# Mutating an antibody Fv against the iron-sulfur cluster assembly protein CyaY

The starting design was an antibody Fv modelled across the β-sheet of gammaproteobacterial CyaY and its adjoining loops.

Target sequence: MKDHEYHALVDAFFQYVEDTIDESYPDIDCERAGGILTLVFENKTKVILNKQEPLHQIWVATRENGYHFELQGEQWTDNRFGLEIKALLGKACSDQSGEPVTFP

Starting design: VH: EVQLVQSGAEVKKPGSSVKVSCKASGYTFTSYFMHWVRQAPGQGLEWIGEIYPKKDYTKYNQKFKDRATLTVDKSTSTAYMELSSLRSEDTAVYYCARLPHYDLFDDEDVWGQGTLVTVSS VL: DIQMTQSPSSVSASVGDRVTITCKASQSINKYLAWYQQKPGKSPKLLIYKVGNLQSGVPSRFSDSGSGTDFTLTISSLQPEDFATYFCQQELLPPATFGGGTKVEIK

The two are predicted to dock like this:
């Protein structure tokens, strides 16, 4: 995968996450800067999605853990646990917000 | 077995530049971020930036962005930090390091022995 | 940038004492905090990462706690080799930022 293809895919995914949060979860704030997407919850905890261009990965830091997602086919999966990124984000956002959050 | 060995101490005049080397051994040099951190006398640690040797990818602390340059020589497994327009407040020990930064996989640290850079007129 | 405020700046203590060091972040860093030990003339050495994860070879007398903004390093029974300076570091966002350090000295 070329670097520009990586950026196109990740920018589209970050936009999808932002749009989902902005449309359906107004108590969660999104901040986007410099290849980092930060979700900020009312309790001031964070979920951070960070581009790791040299590795073609998305790094996600939740309140409890960090994850490294690689593109496997059409899905971003964590290379240690095999978790799919939308399922992980849904769980982390639900836990940190106190409301059910999903990324369909 | 994993080691980072830095170049020797340097004495510099204000306005000049310094280039510190860091030779890695005992691991796959191109597969890990290399960080640079400095420590002024009696002060804490200050992160300068990072480089990923495989892609020559760099990221800098904004404070140093205009004066610091991080490079590597993959053939010798050596990282370099160059700091230009030196001032007396740049007097510090400069470290290269692998750090556990945002990353559960990099739960180990490896530090060079440090390079004292003294800037005096 | 995330600023790290560390206290106290120094502690005078005896072998066998319990030593507690605190670190406060200017904003939430979840659990992404590391503790380092540095002896005079030596480079820093990682003790604990991501709150609660002791580095291999670090004695069990070292522990930490905290989440959010307030964090604590504890040495339960100080040993002669523990006289050193200790630093916290936030691991969440660049630039990496460090606390000012706490020097643990023999009384």
């Amino acid at each position: 995968m070329k670097d520009h293809e990586y950026h196109a895919l990740v920018d589209a995914f970050f936009q999808y996450v932002e749009d989902t949060i902005d449309e359906s979860y107004p108590d969660i704030d999104c901040e986007r800067a410099g290849g980092i997407l930060t979700l900020v919850f009312e309790n001031k905890t964070k979920v951070i999605l960070n581009k790791q261009e040299p590795l073609h990965q998305i790094w996600v830091a939740t309140r409890e853990n960090g994850y490294h997602f690689e593109l496997q086919g059409e899905q971003w999966t964590d290379n240690r646990f095999g978790l799919e990124i939308k399922a992980l984000l849904g769980k982390a956002c639900s836990d940190q917000s106190g409301e059910p959050v999903t990324f369909p | 077995e994993v080691q980072l060995v830095q170049s020797g101490a340097e004495v510099k005049k204000p306005g000049s530049s310094v280039k510190v080397s860091c030779k890695a051994s005992g691991y796959t040099f191109t597969s890990y971020f290399m960080h640079w951190v400095r420590q002024a006398p009696g002060q804490g640690l200050e992160w300068i930036g990072e480089i990923y040797p495989k892609k020559d990818y760099t990221k800098y602390n904004q404070k140093f962005k205009d004066r610091a340059t991080l490079t590597v020589d993959k053939s010798t497994s050596t990282a370099y930090m160059e700091l230009s327009s030196l001032r007396s407040e740049d007097t510090a020990v400069y470290y290269c390091a692998r750090l556990p930064h945002y990353d559960l996989f990099d739960d180990e640290d490896v530090w060079g022995q440090g390079t004292l850079v003294t800037v005096s007129s | 940038d995330i600023q790290m405020t560390q206290s106290p700046s120094s502690v005078s203590a005896s072998v066998g004492d319990r030593v507690t060091i605190t670190c406060k972040a200017s904003q939430s860093i979840n659990k992404y905090l590391a503790w380092y030990q540095q002896k005079p003339g030596k480079s820093p050495k990682l003790l604990i990462y991501k709150v609660g994860n002791l580095q291999s070879g670090v004695p069990s007398r070292f522990s930490d706690s905290g989440s959010g903004t307030d964090f604590t390093l504890t040495i339960s029974s100080l040993q002669p080799e523990d006289f050193a300076t200790y630093f916290c570091q936030q691991e969440l966002l660049p630039p990496a930022t460090f606390g000012g350090g706490t020097k643990v000295e023999i009384k």

Numbering is sequential along each chain, and binder residues are marked VH or VL. VH Tyr52, Lys55 and Tyr57 gathered around target Pro54 in a short helix, while CDR-H3 lay over target Trp59, His68 and Arg80. CDR-L1 made polar contacts with target Lys46 and the Thr62–Asn65 loop, and CDR-L3 covered target Ile36 and Ile48.

All structures and binding changes described here were computed, and none was observed in an experiment.

## Variant 1: VH H101E and VH Y102Q

In the starting CDR-H3, VH His101 only grazed target Trp59, while VH Tyr102 packed against it. With both mutated, predicted affinity rose sharply, and this variant became the current lead.

VH Glu101 took over the packing on target Trp59, and VH Gln102 made only glancing contacts. VH Phe33 gained target Pro54, VH Tyr57 gained target Glu53 and VH Leu104 gained target His68, although VH Asp103 let go of target Trp59 and His68. Removing a bulky ring may have let the Fv settle differently, but neither mutation could be credited alone.

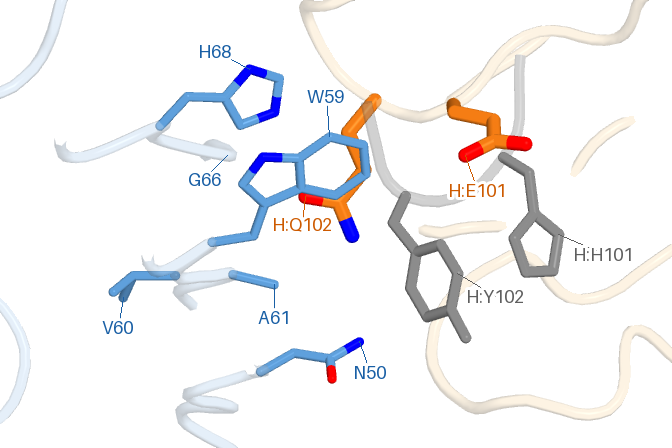
VH H101E and Y102Q near target Trp59 and His68, with old side chains gray, new ones orange and target residues blue. These views use one predicted model apiece and draw its polar contacts as dashes; the text counts only contacts that most of the models share.

## Variant 2: VH L104Y and VL E91G

VH Leu104 rested on target His68, whereas VL Glu91 in CDR-L3 had no lasting target contact. The pair of mutations was predicted to be beneficial and was carried forward.

VH Tyr104 reached both target His68 and Arg80, and VL Gly91 remained out of contact. A broad aromatic ring may suit those flat side chains, though removing the glutamate could also have helped indirectly.

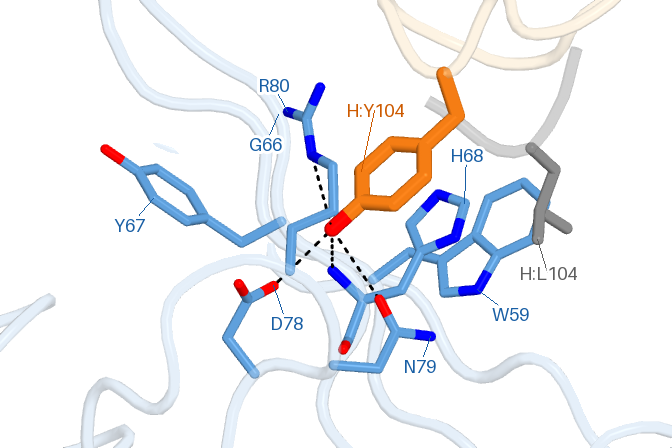
VH L104Y beside target Tyr67, His68 and Arg80.

## Variant 3: VH Y57K

VH Tyr57 in CDR-H2 lay against target Glu53 and Pro54. The lysine variant ranked far worse than the current lead and was dropped.

It could not be placed reliably on the target. Lysine might have paired with the glutamate, but a ring against the proline apparently mattered more than complementary charge.

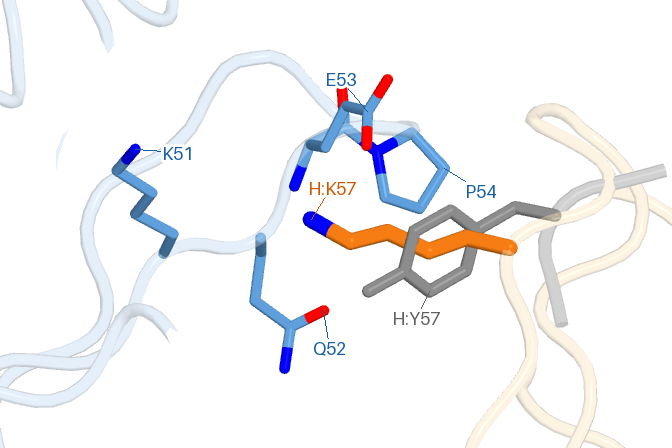
VH Y57K overlaid on the earlier design's pose, near target Glu53 and Pro54.

## Variant 4: VL L92V

VL Leu92 in CDR-L3 contacted target Ile48 on the sheet. With valine there, the Fv was predicted to bind more tightly, making it the current lead.

VL Val92 kept that contact, and VH Phe105 gained packing on target His68. The shorter, β-branched side chain may have covered the same hydrophobic spot with less crowding.

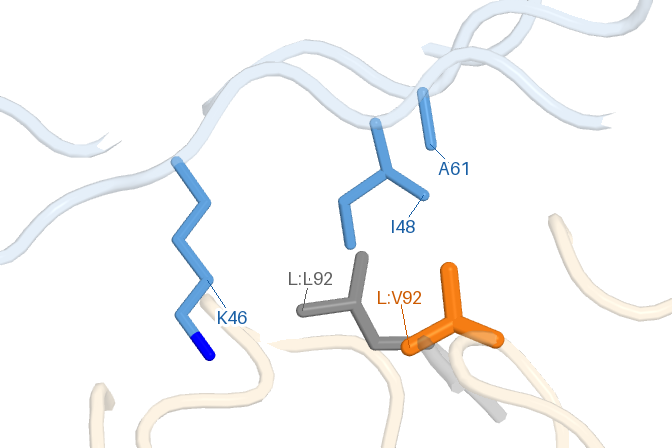
VL L92V among target Lys46, Ile48 and Ala61.

## Variant 5: VH E101H and VL N30H

VH Glu101, here reverted to histidine, packed on target Trp59. VL Asn30 hydrogen-bonded to the backbone of target Lys46 and Thr62 and leaned on Lys46 and Arg63. Predicted affinity fell steeply, and neither mutation was kept.

Both histidines preserved the old contacts, with VL His30 adding target Thr45. However, VL Ser28 lost its hydrogen bonds to target Lys44 and Lys46, and VH Phe105 left target His68. A larger residue may have displaced CDR-L1, although the reversion could also have contributed.

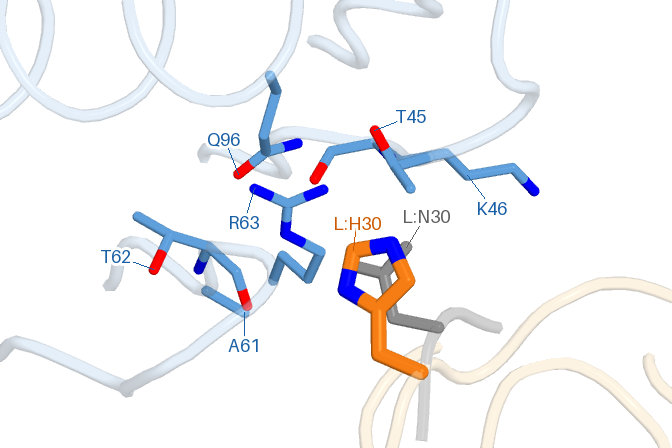
VL N30H near target Thr45, Lys46, Thr62 and Arg63.

## Variant 6: VL K50M and VL L93Y

VL Lys50 in CDR-L2 brushed target Glu64 and Asn65, and VL Leu93 sat on target Ile48. Together the mutations were predicted to be strongly deleterious, so the current lead stood.

No dependable pose emerged to explain this. Losing a positive charge near the glutamate and adding bulk over the sheet were both plausible causes.

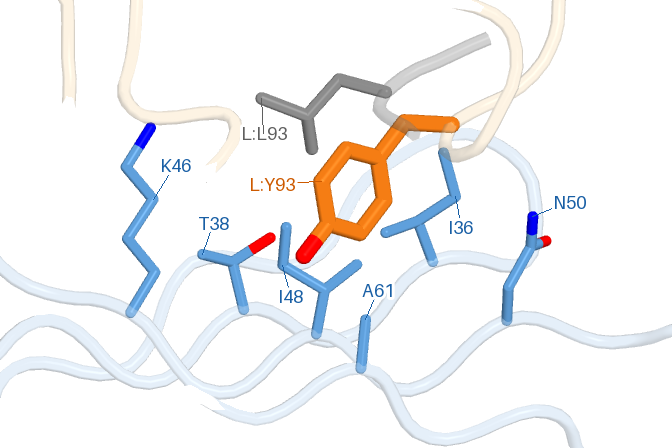
VL L93Y overlaid on the earlier design's pose, near target Ile36, Thr38 and Ile48.

## Variant 7: VH Y57H

Histidine replaced VH Tyr57, the ring covering target Glu53 and Pro54. This variant was predicted to bind much more weakly and was set aside.

Its binding geometry was uncertain. Taken with the lysine result, this suggested that the site favored tyrosine's larger surface over a small, polar ring or a flexible chain.

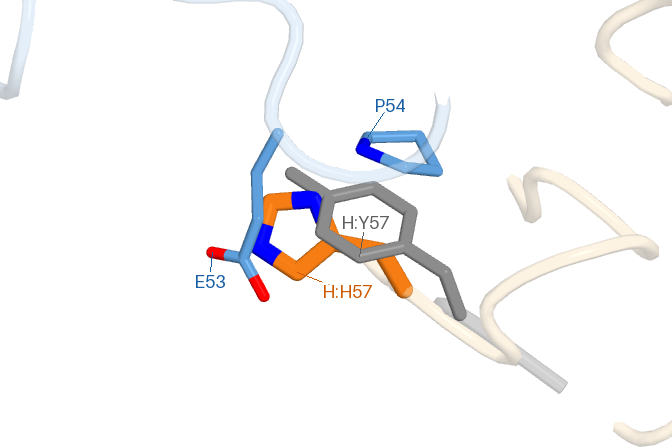
VH Y57H superimposed on the earlier design's pose, beside target Glu53 and Pro54.

## Variant 8: VH Y52H and VL L93Y

VH Tyr52 packed on target Pro54 and Leu55, and VL Leu93 on target Ile48. The double mutant ranked worse and was not adopted.

VH His52 retained both partners. VL Tyr93 packed on target Ile36 and Ile48 and hydrogen-bonded to target Thr38 and Lys46. Meanwhile, VL Pro94 lost target Ile36 and VH Phe105 lost target His68. The new bonds perhaps failed to offset those losses or the smaller ring in CDR-H2.

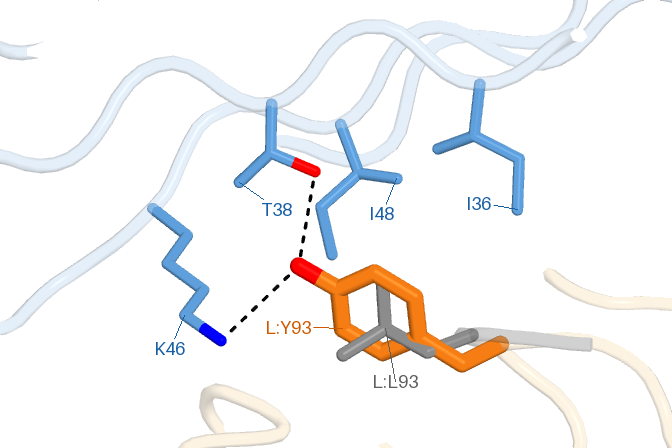
VL L93Y with target Ile36, Thr38, Lys46 and Ile48.

## Variant 9: VH Y52R and VL S28N

VH Tyr52 covered target Pro54 and Leu55. VL Ser28 hydrogen-bonded to the backbone of target Lys44 and, through its own backbone, to target Lys46. The mutations were predicted to be very harmful and were discarded.

The complex had no well-defined arrangement. Arginine was probably a poor match for the nonpolar patch, but its effect could not be separated from the asparagine's.

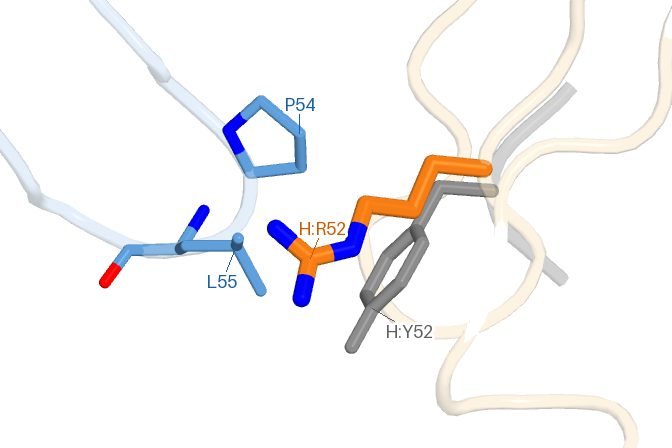
VH Y52R overlaid on the earlier design's pose, near target Pro54 and Leu55.

## Variant 10: VH E101Y and VL Y32R

VH Glu101 touched target Trp59, while VL Tyr32 rested on target Ala61 and hydrogen-bonded to the backbone of Thr62 and Asn65. A large fall in predicted affinity left the current lead unchanged.

Without a trustworthy pose, the cause remained open. Arginine may have been unable to reproduce tyrosine's combined packing and bonding, or the new ring may have crowded CDR-H3.

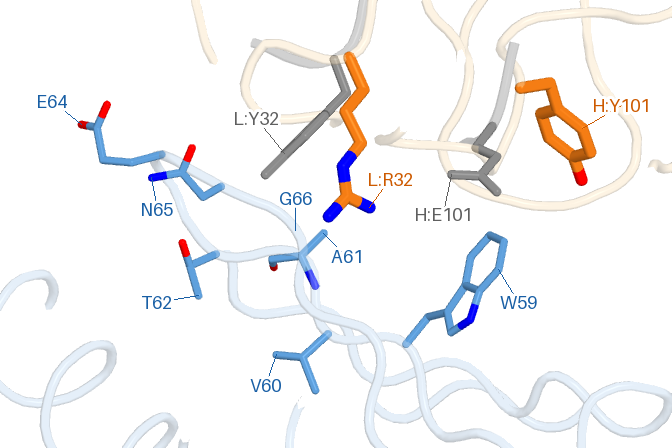
VL Y32R and VH E101Y overlaid on the earlier design's pose, near target Trp59, Ala61, Thr62 and Asn65.

## Variant 11: VH Y57S and VL L93F

VH Tyr57 contacted target Glu53 and Pro54, and VL Leu93 contacted target Ile48. This combination ranked far below the current lead and went no further.

VL Phe93 spread over target Ile36, Ile48 and Asn50, and VH Phe33 gained target Leu55. However, VH Ser57 scarcely reached target Pro54, and VH Lys55 lost its salt bridge to target Asp3 and hydrogen bond to target His56. A loosened CDR-H2 seemed the likelier cause, consistent with the single mutations at VH position 57.

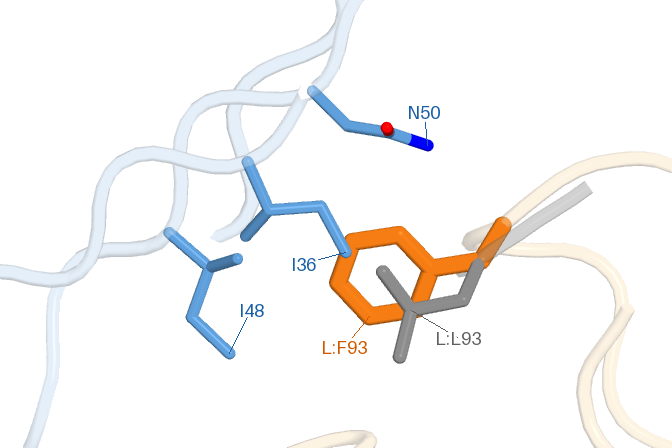
VL L93F near target Ile36, Ile48 and Asn50, with the old binder laid onto the new pose.

## Variant 12: VH Y52V

Valine replaced VH Tyr52, which spanned target Pro54 and Leu55. On its own, this mutation was predicted to be highly deleterious, and tyrosine was retained.

VH Val52 reached only the proline. VH Phe33 also lost target Pro54, and VH Tyr57 lost target Glu53, suggesting that the original ring both covered the helix and supported its aromatic neighbors.

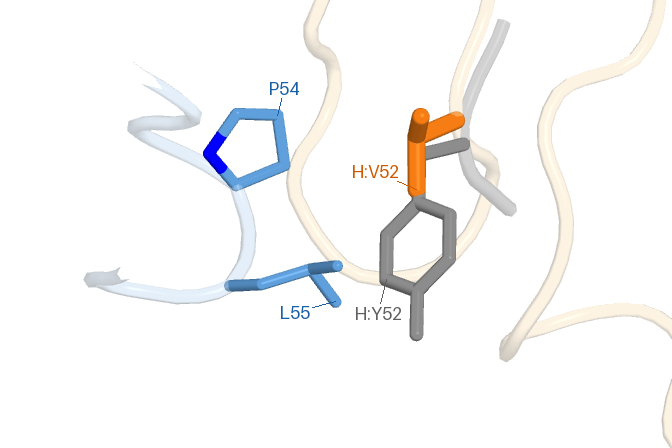
VH Y52V beside target Pro54 and Leu55.

## Variant 13: VH F105W and VL K31Y

VH Phe105 packed against target His68 and Arg80, and VL Lys31 formed a salt bridge with target Glu64. Much weaker binding was predicted for the variant, so the current lead stayed.

Its placement was unresolved. Tyrosine could not supply the lysine's charge, a likely cost, though the larger tryptophan might also have interfered.

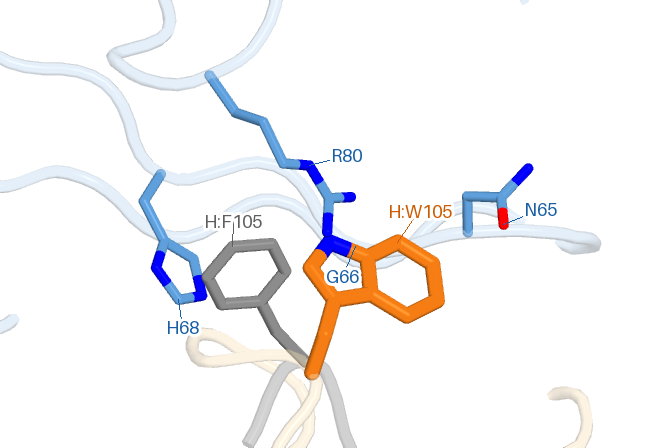
VH F105W superimposed on the earlier design's pose, near target His68 and Arg80.

## Variant 14: VH D103S and VL S28L

In the current lead, VH Asp103 touched target Gly66 and once more hydrogen-bonded to target His68. VL Ser28 bonded to target Lys44 and Lys46. Predicted affinity fell markedly, and both mutations were dropped.

VH Ser103 only skimmed target His68 and Arg80. VL Leu28 packed on both lysines and kept its backbone bond to target Lys46, but lacked a hydroxyl for the Lys44 backbone. VL Gln27 also lost its bond to target Lys46. Nonpolar packing apparently did not replace these polar links.

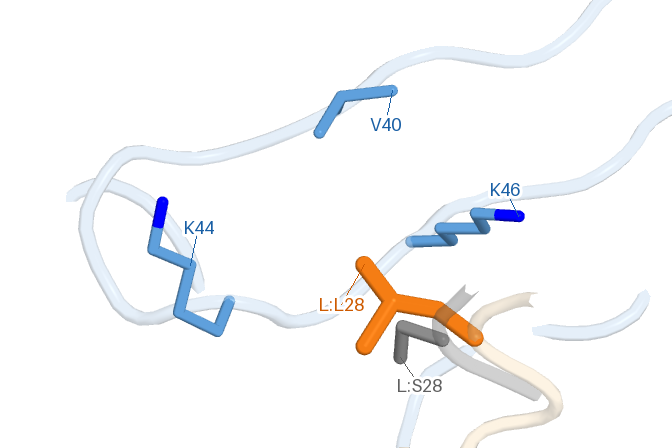
VL S28L near target Val40, Lys44 and Lys46.

## Variant 15: VH F33L and VL N30H

VH Phe33 in CDR-H1 leaned on target Pro54, and VL Asn30 held the backbone of target Lys46 and Thr62. The variant ranked far worse and was not kept.

No reliable contacts could be read from it. VL N30H had now appeared in two unfavorable pairs, but losing a ring beside the proline was also a plausible cause.

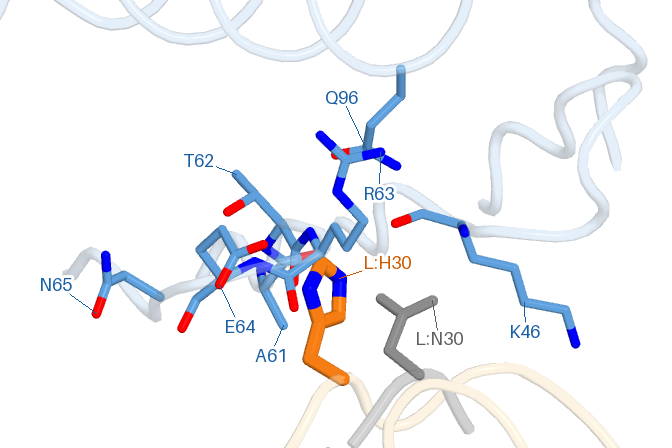
VL N30H overlaid on the earlier design's pose, near target Lys46, Thr62 and Arg63.

## Variant 16: VH Y52M and VL Q27Y

VH Tyr52 lay over target Pro54 and Leu55, while VL Gln27 hydrogen-bonded to target Lys46. Mutating both was predicted to be severely harmful, and the current lead remained.

The modelled orientation was too uncertain to interpret. Flexible methionine may have been a poor substitute for a flat ring, and the glutamine's bond may also have been missed.

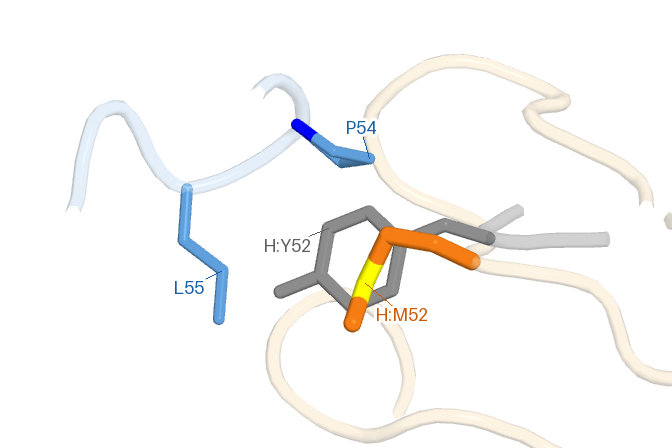
VH Y52M with target Pro54 and Leu55.

## Variant 17: VH D103T and VH F105W

VH Asp103 contacted target Gly66 and His68, and VH Phe105 contacted target His68 and Arg80. The pair was predicted to be roughly neutral and did not replace the current lead.

VH Trp105 made no persistent contact, but VH Thr103 packed on target Ala61 and formed a backbone-to-backbone hydrogen bond with target Gly66. VH Glu101 bonded to target His68, while VH Tyr104 packed on target Tyr67 and bonded through its backbone to target Arg80. These gains seemed to balance the losses.

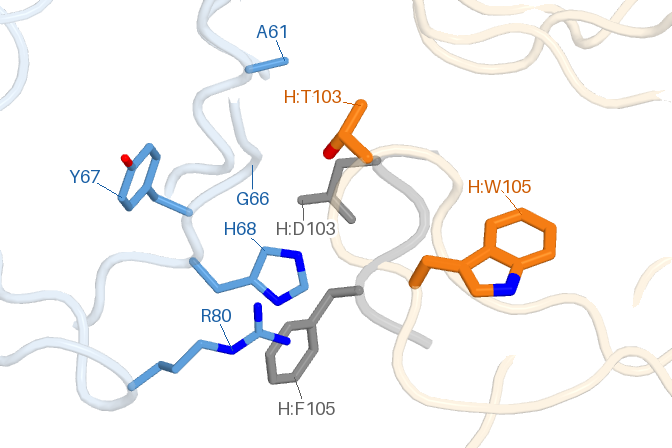
VH D103T and F105W near target Ala61, Gly66, His68 and Arg80.

## Variant 18: VH Q102Y and VL N30Y

VH Gln102, here reverted to tyrosine, packed on target Trp59 in the current lead. VL Asn30 bonded to the backbone of target Lys46 and Thr62. The variant was predicted to bind far more weakly and was discarded.

It yielded no convincing pose. A bulky ring at VL position 30 may have disrupted the backbone bonds, and the reversion may have undone part of the first variant's gain.

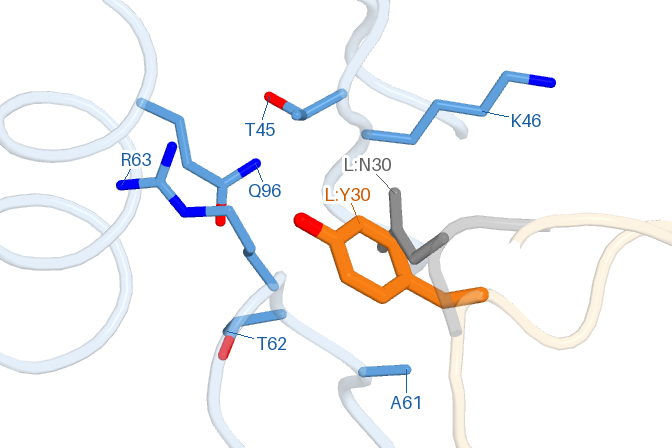
VL N30Y near target Lys46, Thr62 and Arg63.

## The final design

Variant 4 was the best overall, carrying VH H101E, Y102Q and L104Y with VL E91G and L92V. It ranked far better than the starting design, and its interface was predicted with confidence.

Final design: VH: EVQLVQSGAEVKKPGSSVKVSCKASGYTFTSYFMHWVRQAPGQGLEWIGEIYPKKDYTKYNQKFKDRATLTVDKSTSTAYMELSSLRSEDTAVYYCARLPEQDYFDDEDVWGQGTLVTVSS VL: DIQMTQSPSSVSASVGDRVTITCKASQSINKYLAWYQQKPGKSPKLLIYKVGNLQSGVPSRFSDSGSGTDFTLTISSLQPEDFATYFCQQGVLPPATFGGGTKVEIK

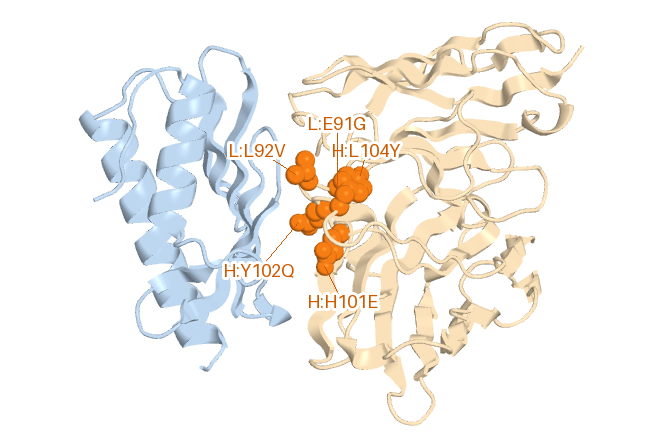
The whole final complex, with the target pale blue, the binder pale orange and side chains that differ from the start as orange spheres.

## What CyaY wants from a binder

Around target Pro54 and Leu55, the predictions favored large aromatic side chains. Single mutations supported VH Tyr52 and Tyr57 most directly, and every variant replacing either ranked worse. VH Phe33 completed that cluster, with VH Lys55 pairing with target Asp3.

Along target Lys44, Lys46 and the Thr62–Asn65 loop, they favored hydrogen bonding from VL Gln27, Ser28, Asn30 and Tyr32, plus a positive VL Lys31 opposite target Glu64. Over target Ile48, they favored modest aliphatic residues, VL Val92 and Leu93. Bulkier residues in CDR-L1 and rings at VL position 93 appeared best avoided, even when they added contacts, although these were tested only in pairs.

CDR-H3 looked more adaptable. The favored arrangement put VH Glu101 and Gln102 against target Trp59, VH Asp103 in a hydrogen bond with target His68, and VH Phe105 on target His68 and Arg80. VH Tyr104 made no steady contact in the final model, leaving its role uncertain. Contacts in this loop could be traded at little predicted cost when others formed in their place.